The target is a bacterial EthD domain-containing protein: MFTLITTVRKNPDVSREDFREFMELVYGPIYAELPQIQEYIHYYVSDQTLGLENQQIDAIVRISFQSREEMHDALQSGSYKQAQEMRRRYMGSTPTGIHSVVVEKTVKFV

The starting binder is a nanobody (VHH): QWQLVESGGGLVQAGGSLRLSCTASGFGGRPDYMGWYRQTAGNEREWVAFIFRSGNTQYADSVKGRFTISRDNAKNTVYLQMNSLKPEDTAVYYCATSDKRYSLYPKNKFYWGQGTPVTVSS

The two are predicted to dock like this:
Amino acid sequence: MFTLITTVRKNPDVSREDFREFMELVYGPIYAELPQIQEYIHYYVSDQTLGLENQQIDAIVRISFQSREEMHDALQSGSYKQAQEMRRRYMGSTPTGIHSVVVEKTVKFV
Amino acid sequence: QWQLVESGGGLVQAGGSLRLSCTASGFGGRPDYMGWYRQTAGNEREWVAFIFRSGNTQYADSVKGRFTISRDNAKNTVYLQMNSLKPEDTAVYYCATSDKRYSLYPKNKFYWGQGTPVTVSS
């Protein structure tokens, strides 16, 4: 299992509603159709802050592949490349708008 | 049960125009998203344009300024007006939908129509 956690910040000129519309109706389904995907989840971040007023994250994405090689294959697809073209209207580029980390270990306590 | 039916494809000369239609049925209301894709033999489907229930649209760079997507909510129908057609636009055109009701399931996906063939001759 090869898992990424990605933080996403929307472009400032895009409303929260338009960002979520794109994410749920277009961006998510594109990834869900990729045969290499084993898990794909969006977390939409609440307006409620816990102390970081200037650090707006709009979504967190969890995506899992069977392996790193399966991820690399998915990233070569035309669907992925078109998703990258589409998303530029809605979210910032790496590293400030999109930032990914590789998950080394997952522990579920409940 | 979702059902999508495309129509309006055919043979047209380069520089000509066609209007494609996609009608959605089996939904409890109008779909949240309607999009057009196209496919040539041996290749992946290529996104062309989409429109949201809100009226927001986006177009692939290859069709901007030539194609216009619109919707008739009363008929649950989306249209693709294709002007200034080029031989490179020859493909089977598919409409796709997605709806927020799918966001409650573990997997969110597109629902596809059967396709309508378009041939642009030189």

The site is helical. One stretch of the target, from Asp18 to Glu33, offers a nonpolar patch (Phe22, Leu25, Val26, Pro29 and Ile30) among acidic residues, and another supplies Gln82, Glu85, Met86, Arg89 and Tyr90. Numbering runs sequentially along each chain and follows no antibody scheme.

All structures and binding outcomes here are computed predictions, not measurements. Each step changes the binder and is compared with the reference, the best design so far.

Step 1 makes F52W/S54Y in CDR2. Binder Phe52 rests against target Glu21, Phe22, Leu25 and Val26, and binder Ser54 hydrogen-bonds to that glutamate. The variant ranks far lower and is dropped. Trp52 touches the same residues, but Tyr54 finds no steady partner. The lost bond or the added bulk could be responsible.

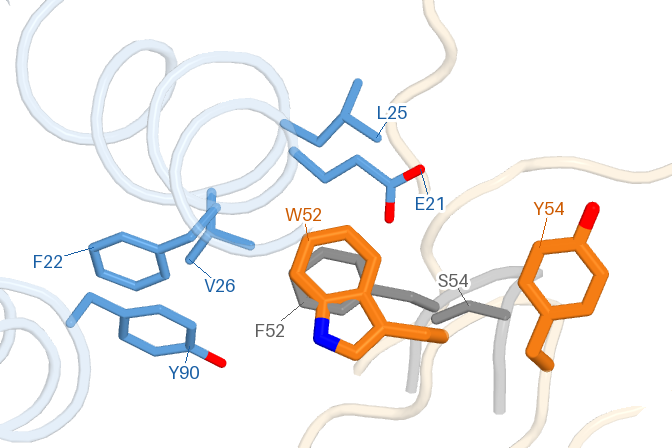
F52W/S54Y is shown with old side chains in gray, new ones in orange, and target Glu21, Phe22, Leu25 and Val26 in blue. Only one of the repeated predictions is pictured each time, with dashes for its possible hydrogen bonds; the text follows the consensus of the predictions, so the two can differ.

Step 2 tries Y33R/L104P. Tyr33 in CDR1 covers target Leu25 and Val26, while Leu104 in CDR3 has no steady contact. Predicted binding is much weaker, and the reference stays. No reliable complex emerges, so any reason is tentative: arginine may suit the nonpolar patch poorly, or proline may distort CDR3.

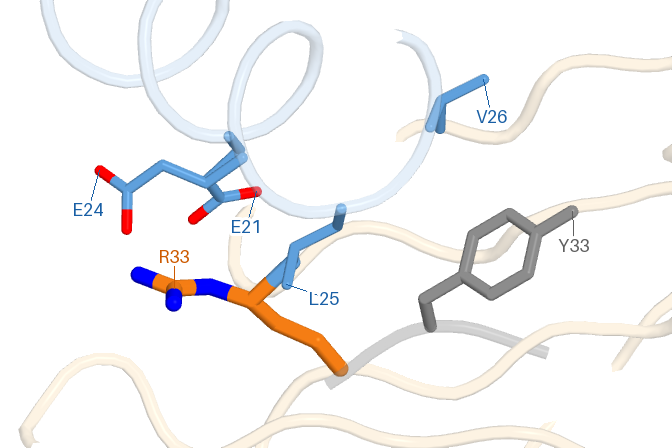
Y33R is shown with target Glu21, Glu24, Leu25 and Val26.

Step 3 is F110K, at a CDR3 ring that touches target Val26, Pro29, Ile30 and Glu33. It is inferior by the score and is not kept. Lys110 forms a salt bridge with Glu33, but the ring's packing disappears, and binder Trp112 lets go of that glutamate. One charge pair apparently cannot replace broad nonpolar contact.

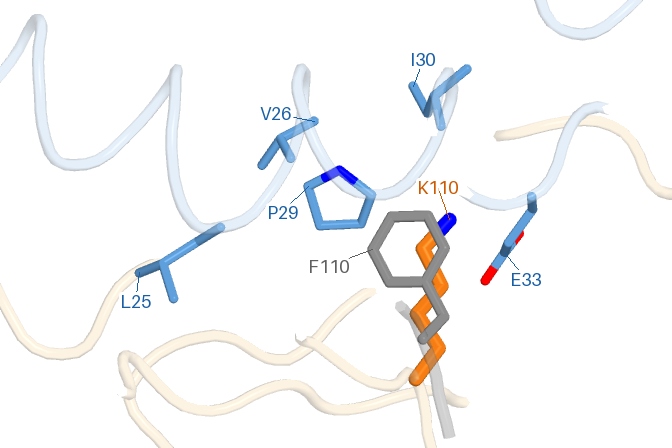
F110K is shown with target Val26, Pro29, Ile30 and Glu33.

Step 4 pairs F50V/K109I. Phe50 in CDR2 sits on target Phe22 and Val26, whereas Lys109 in CDR3 only grazes target Pro29. The pair is predicted to diminish binding greatly and is discarded. The binder cannot be placed with confidence. Valine may be too short to fill the ring's place, though neither change is tested alone.

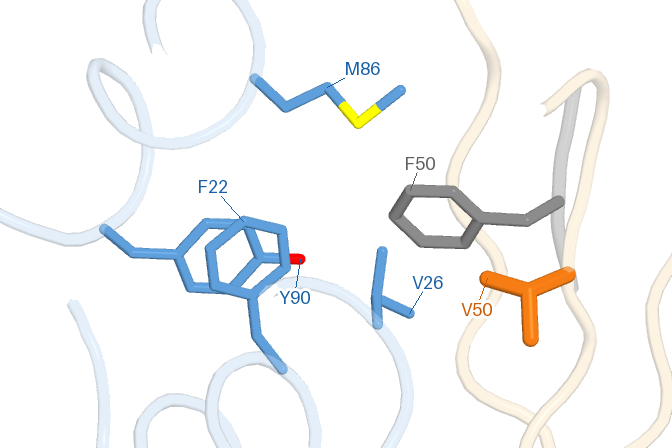
F50V is shown with target Phe22, Val26, Met86 and Tyr90.

Step 5, F52H/K109M, replaces the binder's ring on target Glu21, Phe22, Leu25 and Val26, and its lysine near target Pro29. It ranks lower, so the reference holds. His52 hydrogen-bonds to Glu21 but gives up the packing, while Met109 settles on Pro29. The nonpolar contact lost at 52 probably outweighs these gains.

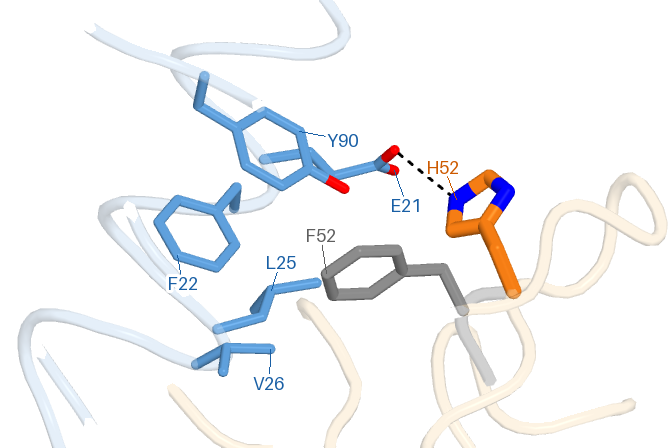
F52H is shown with target Glu21, Phe22, Leu25 and Val26.

Step 6 makes Q58E/K100Y. Gln58 in CDR2 touches target Met86 and hydrogen-bonds to its backbone, and Lys100 in CDR3 lies against target Leu25. Predicted binding is about the same, and neither change is kept. Glu58 now meets target Arg89 and Tyr90, forming a salt bridge with the arginine, and Tyr100 shifts to target Pro29. The new contacts seem to balance those surrendered.

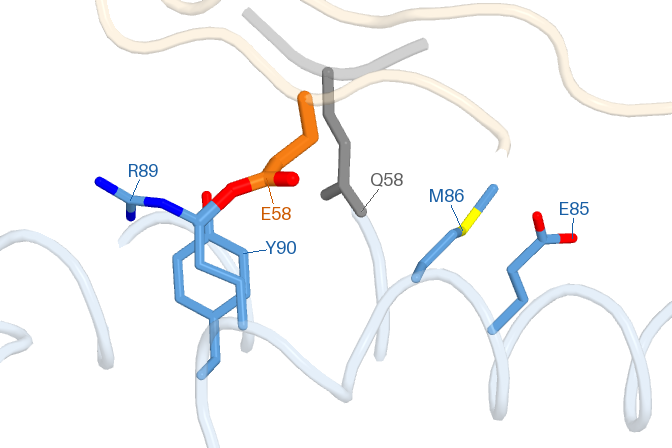
Q58E is shown with target Glu85, Met86, Arg89 and Tyr90.

Step 7 applies S98F/N108L in CDR3. Binder Ser98 hydrogen-bonds to the backbone of target Leu25, and binder Asn108 brushes target Pro29 and Ala32. The result is far inferior by the score and is set aside. Phe98 packs against Leu25 and Pro29, and Leu108 against Pro29 and Ala32, but the serine's bond is gone and binder Phe110 leaves target Val26. Extra hydrophobic bulk may disturb a close fit.

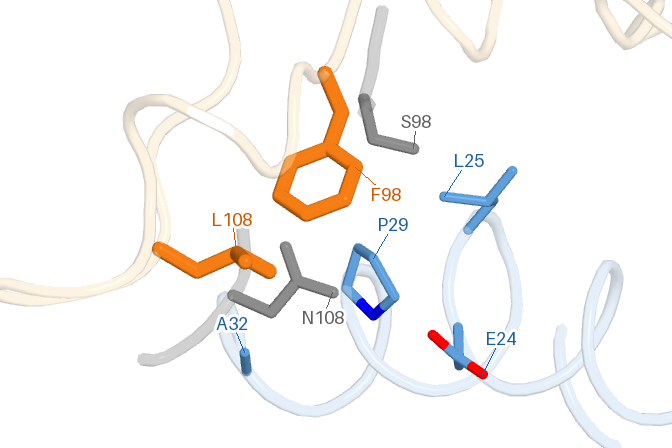
S98F/N108L is shown with target Glu24, Leu25, Pro29 and Ala32.

Step 8, F52W/N108D, alters the binder's ring on target Glu21, Phe22, Leu25 and Val26, and its asparagine near target Pro29 and Ala32. It ranks far lower and is dropped. There is no trustworthy structure to inspect. Tryptophan at 52 has now appeared in two large losses, which suggests it is too big, although aspartate may also be unwelcome on this acidic stretch.

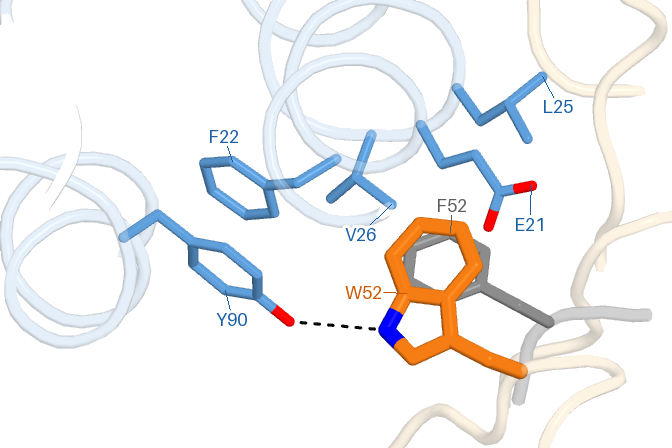
F52W is shown with target Glu21, Phe22, Leu25 and Val26.

Step 9 tries D32L/S103M. Asp32 in CDR1 touches target Leu25, and Ser103 in CDR3 has no steady partner. The ranking is essentially unchanged, and the reference stays. Leu32 still touches Leu25 and Met103 remains unengaged, so both positions appear tolerant.

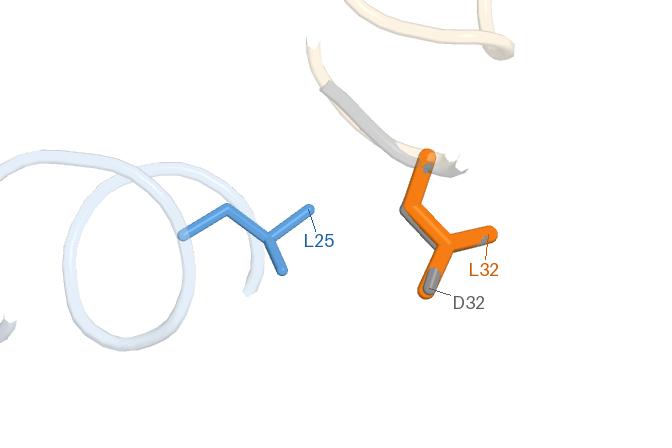
D32L is shown with target Leu25.

Step 10 makes Y33R/F50R. Binder Tyr33 lies on target Leu25 and Val26, and binder Phe50 on target Phe22 and Val26. Predicted binding is much weaker, and the pair is discarded. No dependable binding arrangement is found. Charged groups are costly to remove from water, so two arginines probably fit badly over this nonpolar surface.

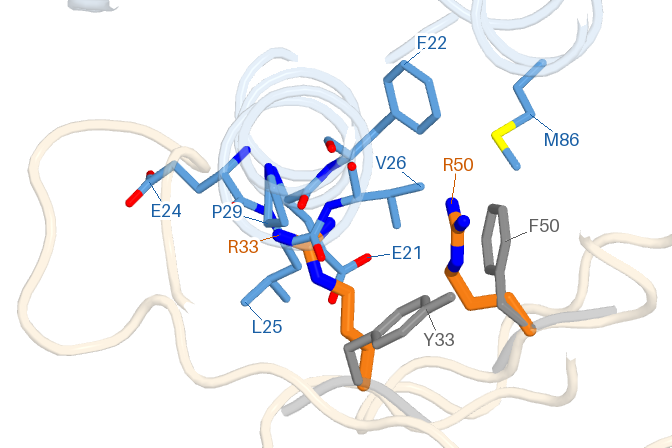
Y33R/F50R is laid onto the reference's pose, with target Phe22, Leu25, Val26 and Met86.

Step 11 combines F52L/N56S in CDR2. Binder Phe52 contacts target Glu21, Phe22, Leu25 and Val26, and binder Asn56 hydrogen-bonds to target Asp18. The variant ranks higher and becomes the reference. Leu52 packs against target Asp18, Glu21 and Tyr90, Ser56 hydrogen-bonds to target Arg89, and binder Phe50 also reaches Tyr90. A smaller side chain that is still nonpolar may let CDR2 settle toward Tyr90, but the credit belongs to the pair.

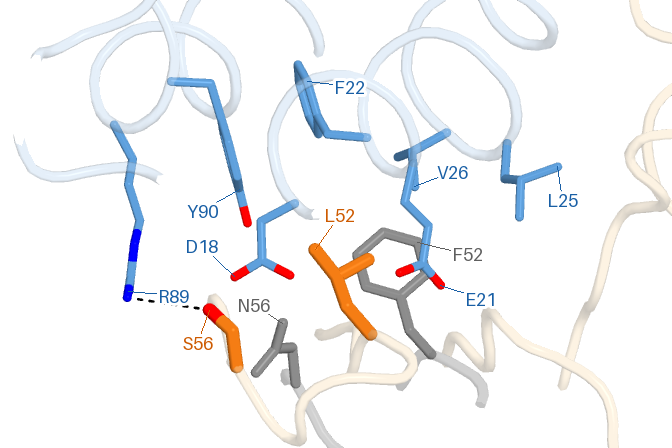
F52L/N56S is shown with target Asp18, Glu21, Arg89 and Tyr90.

Step 12 tests R53H/S98L. Arg53 in CDR2 bonds through its own backbone to target Glu21, while binder Ser98 touches target Leu25 and bonds to its backbone. This is predicted to diminish binding sharply and is not kept. His53 preserves its backbone bond, whereas Leu98 packs against target Leu25 and Pro29 without the serine's bond. As in step 7, the likely lesson is that position 98 suits a small hydrogen-bonding residue.

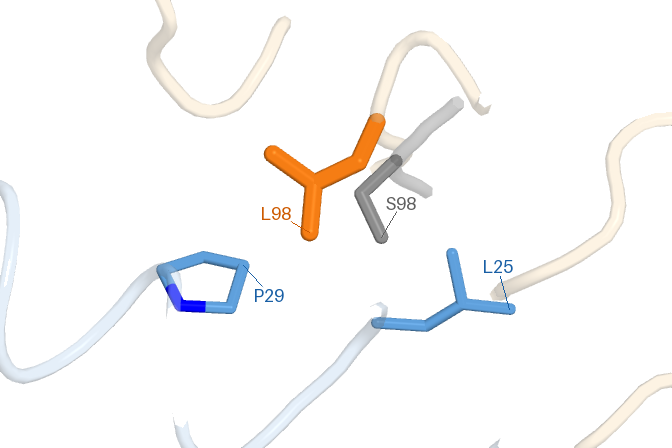
S98L is shown with target Leu25 and Pro29.

Step 13 is Q58N. The binder's glutamine touches target Met86 and Arg89 and hydrogen-bonds to the Met86 backbone. Predicted binding is stronger, and this change joins the reference. Asn58 keeps the bond and the Arg89 contact, while the backbone of framework Arg45 gains a bond to target Gln82. An amide shorter by one carbon may let the neighboring framework sit more snugly.

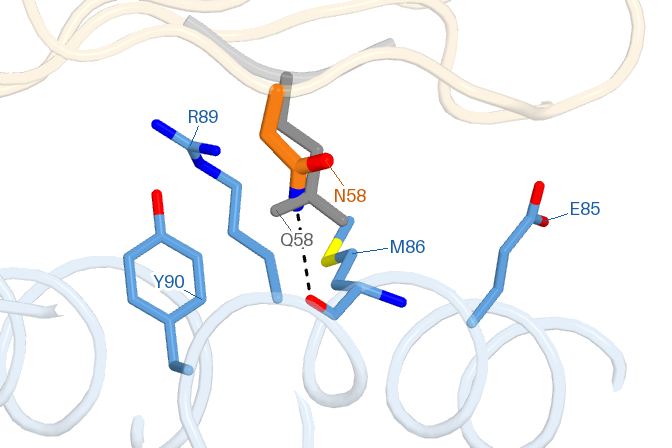
Q58N is shown with target Glu85, Met86, Arg89 and Tyr90.

Step 14 makes L52T, where the binder's leucine rests on target Asp18, Glu21 and Tyr90. It ranks far lower, so leucine stays. Thr52 touches and hydrogen-bonds to Glu21 but misses the other two, and binder Arg53 loses its backbone bond to Glu21. As with histidine, a polar bond here seems a poor trade for packing, and this time the change is isolated.

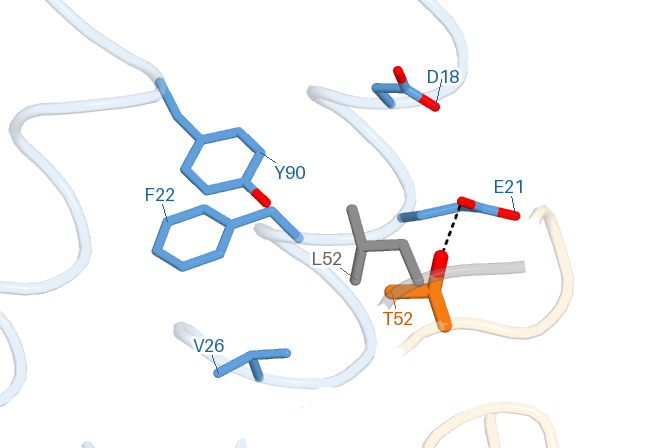
L52T is shown with target Asp18, Glu21 and Tyr90.

Step 15 pairs F50M/S56N. Binder Phe50 touches target Phe22, Val26, Met86 and Tyr90, and binder Ser56 bonds to target Arg89. The pair is predicted to boost binding and is carried forward. Met50 keeps all those partners except Met86, which framework Tyr37 takes up. The restored Asn56 packs against target Asp18 and Tyr90 and hydrogen-bonds to the tyrosine, which binder Asn58 now touches too. A flexible methionine and a longer polar residue may together improve the fit around Tyr90.

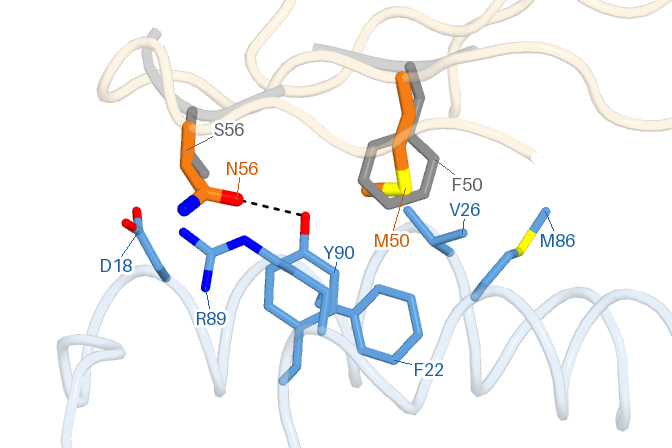
F50M/S56N is shown with target Asp18, Phe22, Val26, Met86 and Tyr90.

Step 16 tries M50F/Y102R. Binder Met50 lies on target Phe22, Val26 and Tyr90, and Tyr102 in CDR3 has no steady contact. The variant is inferior by the score and is dropped. Phe50 regains target Met86 as binder Tyr37 loses it, and Arg102 stays unengaged. This points toward methionine as the better fit, though an indirect effect of the arginine is possible.

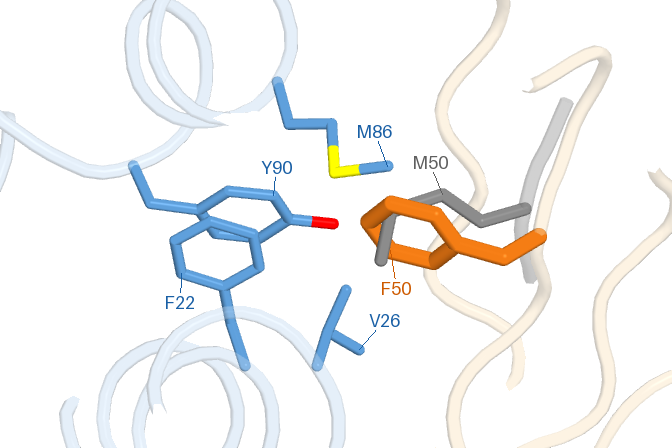
M50F is shown with target Phe22, Val26, Met86 and Tyr90.

Step 17 makes M50F/N58G. Binder Met50 touches target Phe22, Val26 and Tyr90, while binder Asn58 bonds to the backbone of target Met86 and touches target Arg89 and Tyr90. Predicted binding is far weaker, and the reference stands. Phe50 reaches only Phe22 and Val26, Gly58 holds nothing steadily, and several framework contacts vanish. The drop exceeds that of step 16, so losing the amide probably adds to the cost.

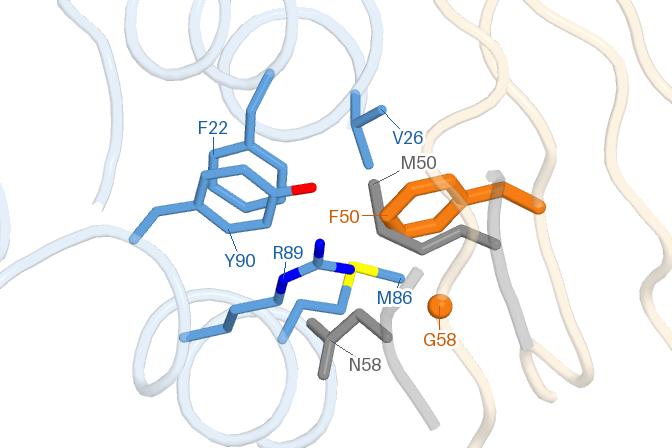
M50F/N58G is shown with target Phe22, Val26, Met86, Arg89 and Tyr90.

The best design overall comes from step 15. It differs from the start by F50M/F52L/Q58N, with position 56 back at asparagine. It ranks far higher than the start, and its interface is predicted with confidence.

Its sequence is: QWQLVESGGGLVQAGGSLRLSCTASGFGGRPDYMGWYRQTAGNEREWVAMILRSGNTNYADSVKGRFTISRDNAKNTVYLQMNSLKPEDTAVYYCATSDKRYSLYPKNKFYWGQGTPVTVSS

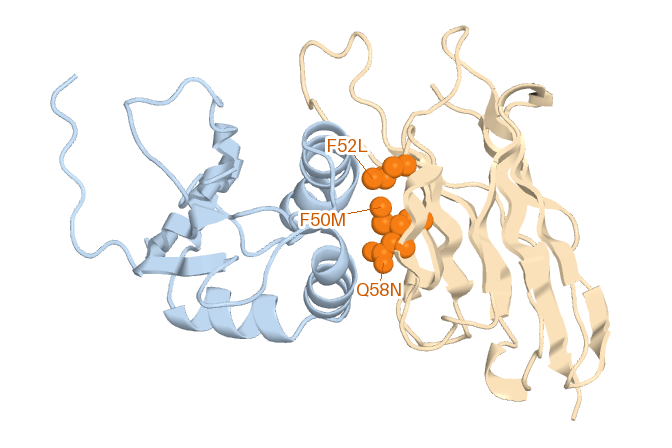
The whole final complex is shown with the target in pale blue, the binder in pale orange, and side chains that differ from the start as orange spheres.

Against this target, the predictions favor a binder that covers the nonpolar patch with well-sized side chains. Binder Tyr33 and Phe110 supply rings over target Leu25, Val26, Pro29 and Ile30. In CDR2, medium nonpolar residues, Met50 and Leu52, join the short amides Asn56 and Asn58 around target Tyr90. Binder Asn58 and the small Ser98 hydrogen-bond to the target's backbone, while framework Tyr37, Arg45 and Trp47 hold target Gln82, Glu85 and Met86. Binder positions 32 and 103 look permissive.

The predictions disfavor positive charge at binder positions 33, 50 and 110, valine at 50, very large or polar residues at 52, bulk at 98 and glycine at 58, though most of that evidence comes from paired changes. They favor keeping close packing over trading it for a single salt bridge or hydrogen bond.